# Fitting a nanobody to a mycobacterial glyoxalase

The surface covered by this nanobody consists of β-strands and neighbouring loops, mostly near the C-terminus of a glyoxalase from Mycobacterium sp. Root135. Every structure and outcome here comes from prediction, with no assay behind it.

Target sequence: MTDQLITSIQCVAVPVADQDRTKALFEEIGFTTTMDTELQPGFRWIELAAPAGHASIVEVLTGQELPTGVDTGIRLLTRDPRPATRDARAALAAKGLDVGEHLGWESVPLMFSFRDFDGNRLYVSQHG

Starting nanobody: EVQLVESGGGLVEAGGSLRLSCVASGLTGRIEVSAWFRQVPGQEREFVSHINVFGGPTYYADSVKGRFTISRDNAKNAMYLQMNELKPDDTAVYYCAALVLDPNSKDDDPFKEFWGQGTQVTVSS

Backbone model:
């Protein structure tokens, strides 16, 4: 028996100016669109799920009290081998995004951050 | 200002044990990785061990594996290195280090590296 009232996080929101552009970015780095529908006029809900995750990213248009350019705190994981993390960084950089340097000493799991097209900061870590 | 302070060094006989502590203060962010390094005068600083915030596997240099154990106490912002079966070759200045995520940083790279001042460990034969 569990005492927990909350069981999981369903999703986290990322504010964007161009929902199609950010949708394409997330799909290219491994996310699958699980919902893309206009719930009301001018309110398009795009839900993106990673293959191994339980929580989804939801894209919302900026100007709904969610400003862009924020540190989202979202930490994405890559597979364990260091080349997978380097590949993810390279793919993000190839899209012209602002990507940070790999953080780590020898033998430390790789980490970096990047800003999406709207300046929102996200984090990427090697699965440890 | 972020400061890392080592303690617990000293003189010990070969085969003995010491426990090093590293306490962080002045944090404006979250420690992502904590590590121990050591240095013998005139030599390059050598990696000893690290531990990360996600509770993943700890890592050790081959020269200390099986003898040293790294641990953290997140409530105290403290890191420890338990050193058992000490050898004269373990004699060095031991430094703690941390990679700290500062979410308020305006730099494109919000991760910053900090180092302690070091604590001497001397193992007599």
């Amino acid at each position: 028996m569990t005492d927990q009232l909350i069981t999981s996080i369903q999703c986290v929101a990322v504010p964007v100016a161009d929902q199609d552009r950010t949708k394409a970015l997330f799909e290219e780095i491994g996310f699958t669109t699980t919902m893309d529908t206009e719930l009301q006029p001018g309110f398009r809900w795009i839900e993106l799920a990673a293959p191994a995750g339980h929580a989804s990213i939801v894209e919302v248009l900026t100007g709904q009290e969610l400003p862009t350019g924020v540190d989202t705190g979202i930490r994405l994981l890559t597979r364990d081998p260091r080349p997978a993390t380097r590949d993810a960084r390279a793919a993000l950089a190839a899209k012209g995004l602002d990507v940070g340097e790999h953080l780590g000493w020898e033998s430390v799991p790789l980490m970096f951050s990047f800003r999406d097209f709207d300046g929102n900061r996200l984090y990427v870590s090697q699965h440890g | 200002e972020v400061q890392l302070v080592e303690s617990g060094g000293g003189l010990v006989e070969a085969g003995g044990s010491l426990r090093l502590s590293c306490v962080a203060s002045g944090l404006t962010g979250r420690i992502e990785v904590s590590a121990w390094f050591r240095q013998v005068p005139g030599q390059e600083r050598e990696f000893v061990s690290h531990i990360n915030v996600f509770g993943g596997p700890t890592y050790y240099a081959d020269s200390v594996k099986g003898r040293f154990t790294i641990s953290r106490d997140n409530a105290k912002n403290a890191m420890y290195l338990q050193m058992n079966e000490l050898k004269p070759d373990d004699t060095a200045v031991y430094y703690c280090a941390a990679l700290v995520l500062d979410p308020n940083s305006k730099d494109d790279d919000p991760f910053k590296e900090f180092w302690g001042q070091g604590t001497q460990v001397t193992v007599s034969s």

Residues are numbered sequentially along each chain, without an antibody numbering scheme. All mutations are in the binder, and each trial is compared with the current lead, the best design so far. The first lead is the starting nanobody, which has no reliable predicted placement on the target.

## Trial 1: Asp108Ser

With Asp108Ser, in CDR3, computed binding goes up. The nanobody now adopts a defined pose. Ser108 hydrogen-bonds to the target's Asp98, and its backbone bonds to target Ser113 and Arg121. An aspartate here would probably repel Asp98, whereas a small neutral hydroxyl can pair with it. This variant becomes the current lead.

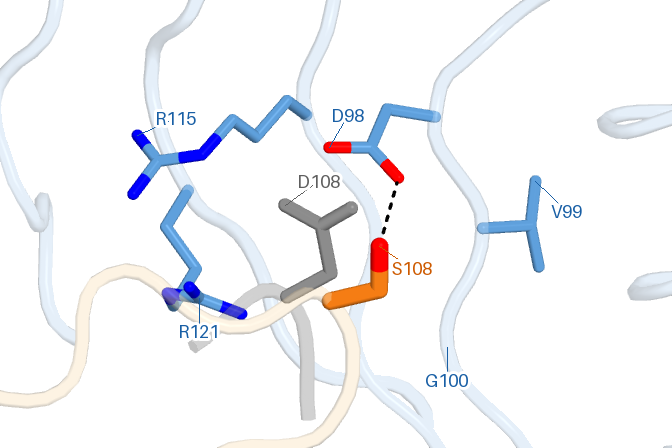
Asp108Ser near target Asp98, Val99 and Arg121, with the old side chain gray, the new one orange and target residues blue. The close-ups each come from a single predicted structure, whose polar contacts are dashed; some don't hold up in repeat predictions, and the text doesn't count them.

## Trial 2: Phe54Leu, Leu99Ile, Pro110Val

Together, Phe54Leu in CDR2 and Leu99Ile and Pro110Val in CDR3 are predicted to be beneficial. Ile99 keeps leucine's contact with target Leu103 and adds Trp105. Val110 packs against target Arg121 and Tyr123, where proline met Ser113 and Arg121, while Leu54 largely withdraws from target Arg75. Wider hydrophobic coverage may explain the gain, though no mutation is isolated. All three are carried forward.

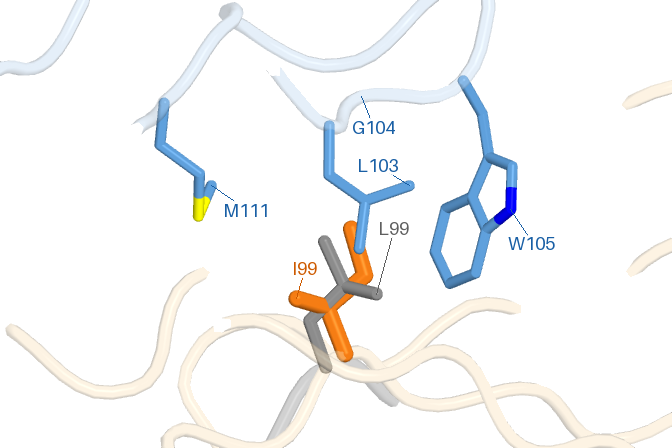
Leu99Ile beside target Leu103, Trp105 and Met111.

## Trial 3: Asp107Pro, Lys112Arg

Introducing Asp107Pro and Lys112Arg into CDR3 sends computed binding sharply down. No reliable pose remains. In the lead, the Asp107 backbone bonds to target Arg121, while Lys112 only grazes target Leu103. Proline may distort the loop next to binder Ser108, but the arginine cannot be ruled out. Both are discarded.

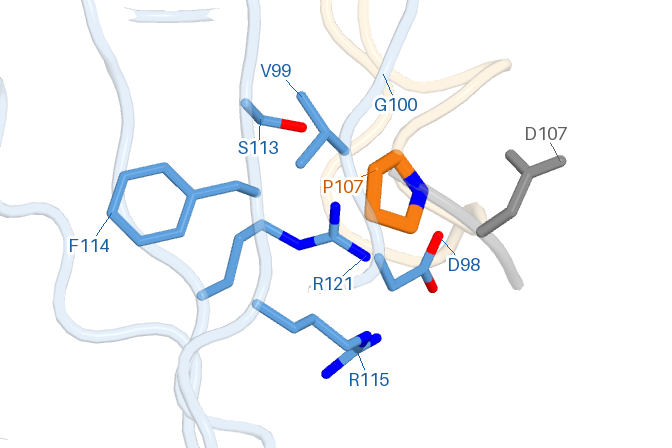
Asp107Pro with target Asp98, Arg115 and Arg121.

## Trial 4: Asp109Glu, Val110Leu, Glu113Gln

The CDR3 combination Asp109Glu, Val110Leu and Glu113Gln is predicted to be deleterious. Asp109 hydrogen-bonds to the backbone of target Glu101, but the longer glutamate finds no stable partner. Leu110 retains target Arg121 and loses Tyr123, while Gln113 preserves the contacts with target Trp105. The backbones of binder residues 105 and 107 also release target Arg121. Added length at 109 and 110 plausibly disturbs a close fit, and the lead stands.

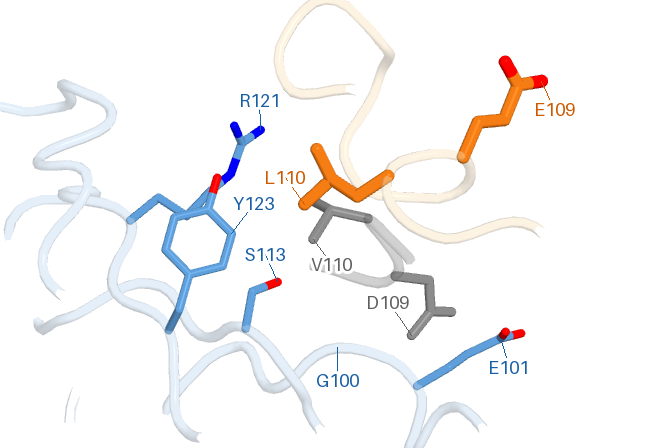
Val110Leu and Asp109Glu near target Glu101, Arg121 and Tyr123.

## Trial 5: Asp107Ser, Glu113Gly

Computed binding goes up when Asp107Ser and Glu113Gly are combined. Surprisingly, both lose contacts: position 107 gives up its backbone bond to target Arg121, and position 113 its hydrogen bond and packing with target Trp105. Elsewhere, binder Phe37 gains target Val108 and binder His50 gains target Pro109. The contacts do not clearly explain the result, although shedding negative charge near the target's acidic loop may help. Both mutations join the lead.

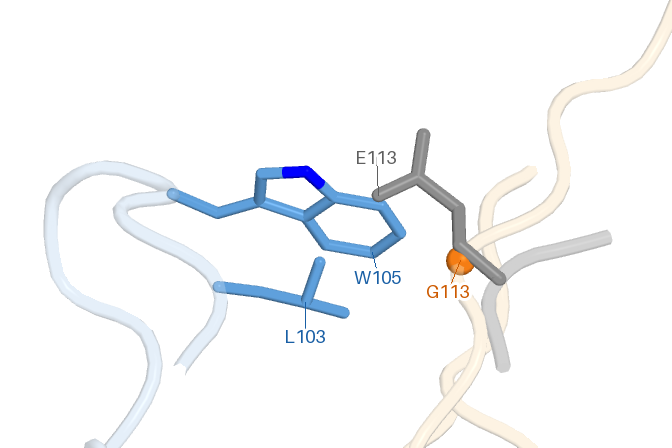
Glu113Gly next to target Leu103 and Trp105.

## Trial 6: Ile99Phe

Ile99Phe alone makes computed binding go down. The ring keeps target Leu103 and reaches Met111, but loses Trp105, and binder Phe37 leaves target Val108. Both side chains are hydrophobic, so shape is the likely difference: the compact, branched isoleucine seems to fit better. Ile99 stays.

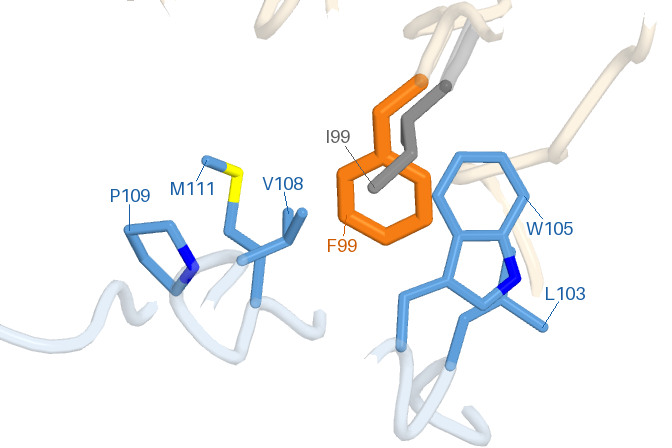
Ile99Phe among target Leu103, Trp105, Val108 and Met111.

## Trial 7: Leu101Lys, Lys106Gln, Ser108Asp, Gly113Met

Making Leu101Lys, Lys106Gln, Ser108Asp and Gly113Met at once is predicted to be strongly deleterious. The model no longer places the nanobody reliably. Asp108 restores the likely repulsion with target Asp98, and Lys101 puts a charge where leucine packed on target Tyr123. Positions 106 and 113 had only glancing contacts. Trial 1 makes the aspartate a strong suspect, and none of the four is kept.

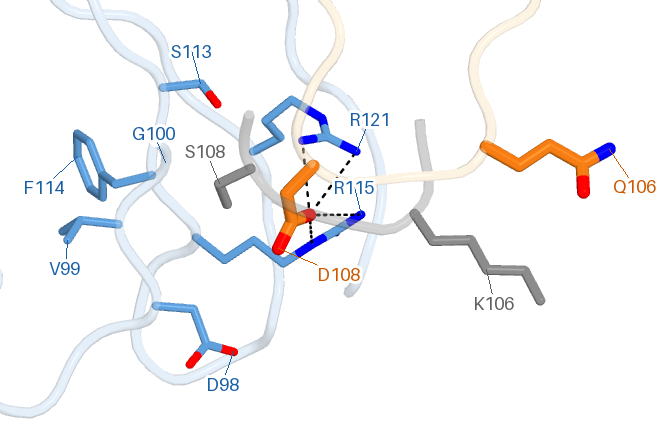
Ser108Asp and Lys106Gln near target Asp98, Arg115 and Arg121.

## Trial 8: Ser107Thr

Ser107Thr is predicted to be neutral. Serine only brushes target Arg121, whereas the threonine backbone hydrogen-bonds to it. That bond needs no particular side chain, and the extra methyl group appears to be simply tolerated. The lead retains serine.

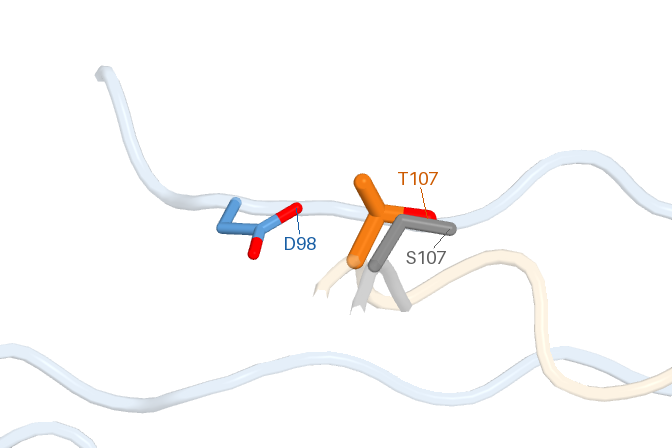
Ser107Thr with target Asp98.

## Trial 9: Arg30Gln

Computed binding is essentially unchanged by Arg30Gln in CDR1. Arg30 lies near the target's Arg75, and glutamine removes this pairing of like charges without forming a lasting contact. The repulsion is presumably weak, perhaps because both long side chains can move apart. Arg30 remains.

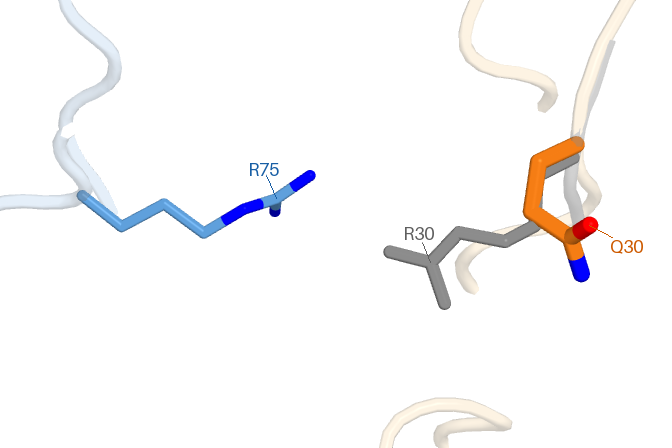
Arg30Gln near target Arg75.

## Trial 10: Leu101Asp, Ser108Pro, Asp109Gln, Phe111Ser

With Leu101Asp, Ser108Pro, Asp109Gln and Phe111Ser, computed binding goes down steeply. The defined pose disappears. Proline has no hydroxyl for target Asp98, and Gln109 replaces the residue bonded to the backbone of target Glu101. Asp101 and Ser111 remove hydrophobic side chains that covered target Tyr123 and, for the phenylalanine, Met111 and Phe112 too. Any of these losses could matter, and the set is dropped.

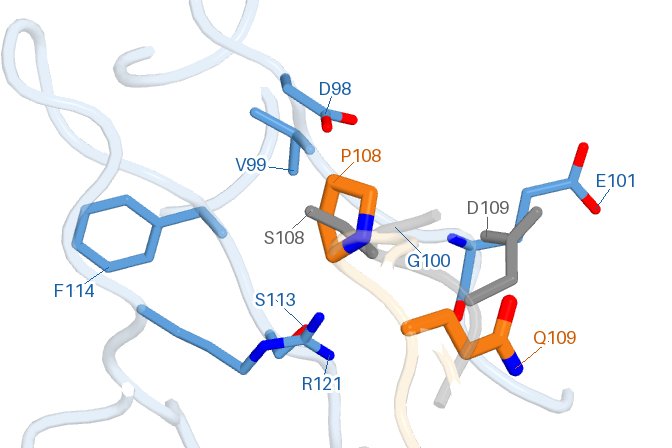
Ser108Pro and Asp109Gln, overlaid on the earlier design's pose, near target Asp98, Glu101 and Ser113.

## Trial 11: Val33Arg, Gly55Asp, Pro57Ser, Lys106Pro

The set Val33Arg, Gly55Asp, Pro57Ser and Lys106Pro is predicted to be beneficial. Arg33, in CDR1, keeps valine's packing on target Val108, extends to Met111 and hydrogen-bonds to the backbone of the terminal Gly128. Binder Asn52 also bonds to that backbone. Positions 55 and 57 make no persistent contact before or after, and position 106 still only skims target Arg115 and Arg121. Arginine's long stem and polar tip offer the most visible explanation, but it is not tested alone. All four enter the lead.

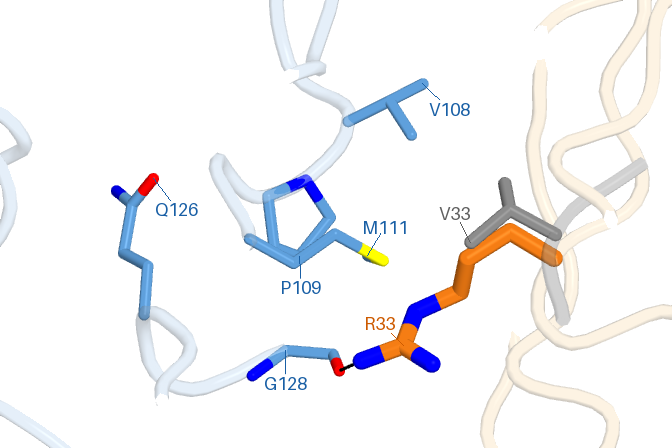
Val33Arg with target Val108, Met111 and Gly128.

## Trial 12: Leu54Phe, Pro103Leu, Pro106Asp, Gly113Tyr

Combining Leu54Phe, Pro103Leu, Pro106Asp and Gly113Tyr drives computed binding far down. Tyr113 gains packing on target Leu103 and Trp105 and a bond to the Gly104 backbone. However, Leu103 of the binder loses proline's backbone bond to target Arg121, Phe54 loosens its contact with target Arg75, and both bonds to target Gly128 vanish. Asp106 remains peripheral. Added bulk and the loss of two prolines may shift the loop. The lead is unchanged.

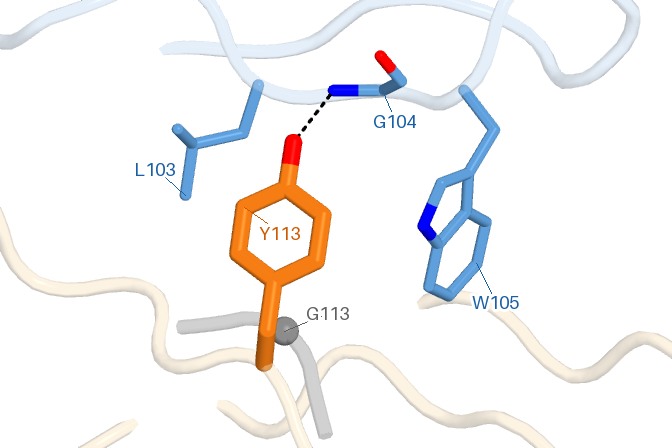
Gly113Tyr against target Leu103, Gly104 and Trp105.

## Trial 13: Arg30Ile, Arg33Ile, Leu101Asp, Ser108Asn

Arg30Ile, Arg33Ile, Leu101Asp and Ser108Asn are jointly predicted to be highly deleterious. Some new contacts look attractive: Asn108 adds side-chain bonds to target Ser113 and Arg121, and Asp101 forms a salt bridge with target Arg75. But position 101 abandons target Tyr123, Ile33 loses target Met111 and Gly128, and Ile30 has no steady partner. The new polar contacts apparently cannot repay these losses, so the variant is set aside.

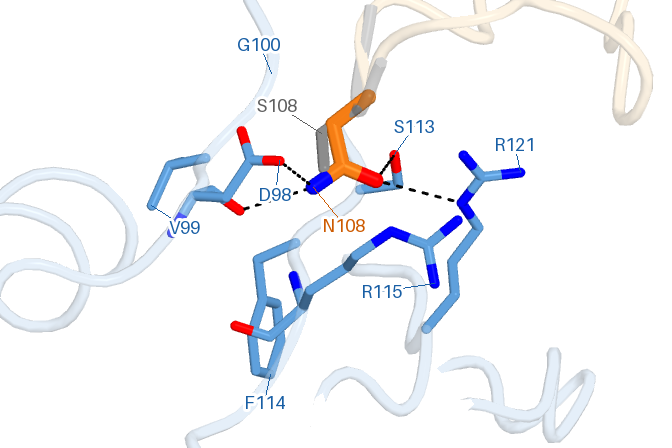
Ser108Asn near target Asp98, Ser113, Phe114 and Arg121.

## Trial 14: Leu101Pro

On its own, Leu101Pro takes computed binding down by a wide margin. Packing on target Tyr123 is lost, along with hydrogen bonds from binder Arg33, Ser105 and Ser108. Proline probably both removes a hydrophobic contact and reshapes CDR3. Lysine and aspartate here also accompanied large drops, consistent with a need for leucine's packing. Leu101 is retained.

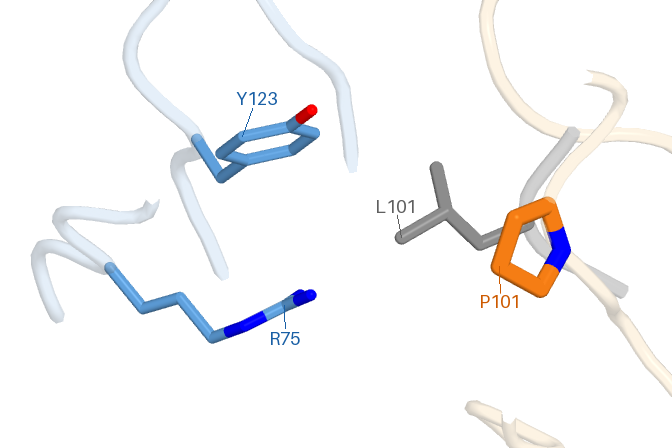
Leu101Pro with target Arg75 and Tyr123.

## Trial 15: Arg33Leu, His50Gly, Pro103Tyr

A large fall in computed binding follows Arg33Leu, His50Gly and Pro103Tyr. Leu33 packs on target Val108 and Pro109 but loses Met111 and Gly128. Gly50, in CDR2, gives up histidine's packing on target Val108 and its bond to the target's Ser107 backbone. Tyr103 loses the backbone bond to target Arg121. Several anchors go at once, so the cost cannot be apportioned, and none of these mutations is adopted.

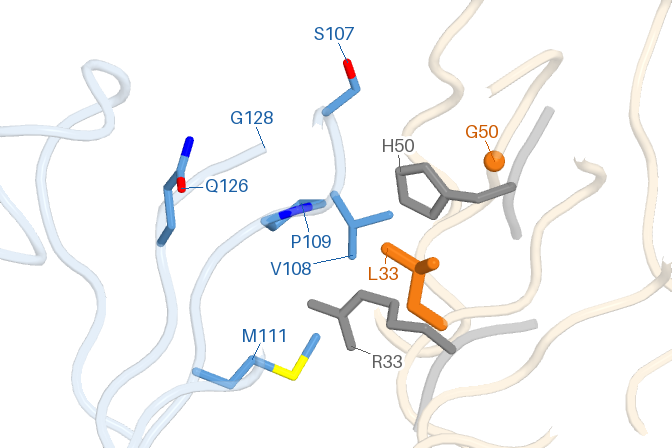
Arg33Leu and His50Gly near target Ser107, Val108, Met111 and Gly128.

## What this target asks of a binder

The best design is the lead from trial 11, which accumulates the mutations of trials 1, 2, 5 and 11. Its interface is confidently modelled, and its predicted binding is far above that of the start.

Final nanobody: EVQLVESGGGLVEAGGSLRLSCVASGLTGRIERSAWFRQVPGQEREFVSHINVLDGSTYYADSVKGRFTISRDNAKNAMYLQMNELKPDDTAVYYCAAIVLDPNSPSSDVFKGFWGQGTQVTVSS

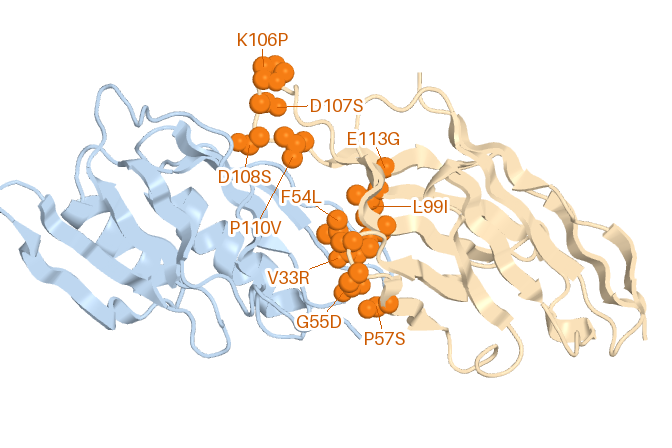
The final complex, with the target pale blue, the binder pale orange and side chains that differ from the start as orange spheres.

The predictions favor a CDR3 with small, precisely placed polar residues: Ser108 facing target Asp98, and Asp109 reaching the backbone of target Glu101. Around them, they favor well-fitted hydrophobic side chains, with Ile99 on target Leu103, Trp105 and Met111, and Leu101, Val110 and Phe111 around target Tyr123. The backbones of binder residues 103, 105 and 107 hold target Arg121.

Beyond CDR3, the favored design covers target Val108 with framework Phe37 and Phe47, helped by His50, and reaches target Gly128 with Arg33 and Asn52. Binder position 30 tolerates glutamine, and 107 accepts serine or threonine.

The clearest things to avoid are aspartate at binder position 108, phenylalanine at 99 and proline at 101. Grouped mutations also argue, less firmly, against charge at 101, longer side chains at 109 and 110, bulk at 113, and replacing binder Arg33, His50 or Pro103. In these predictions, a new contact is a poor bargain when it comes with the loss of established ones.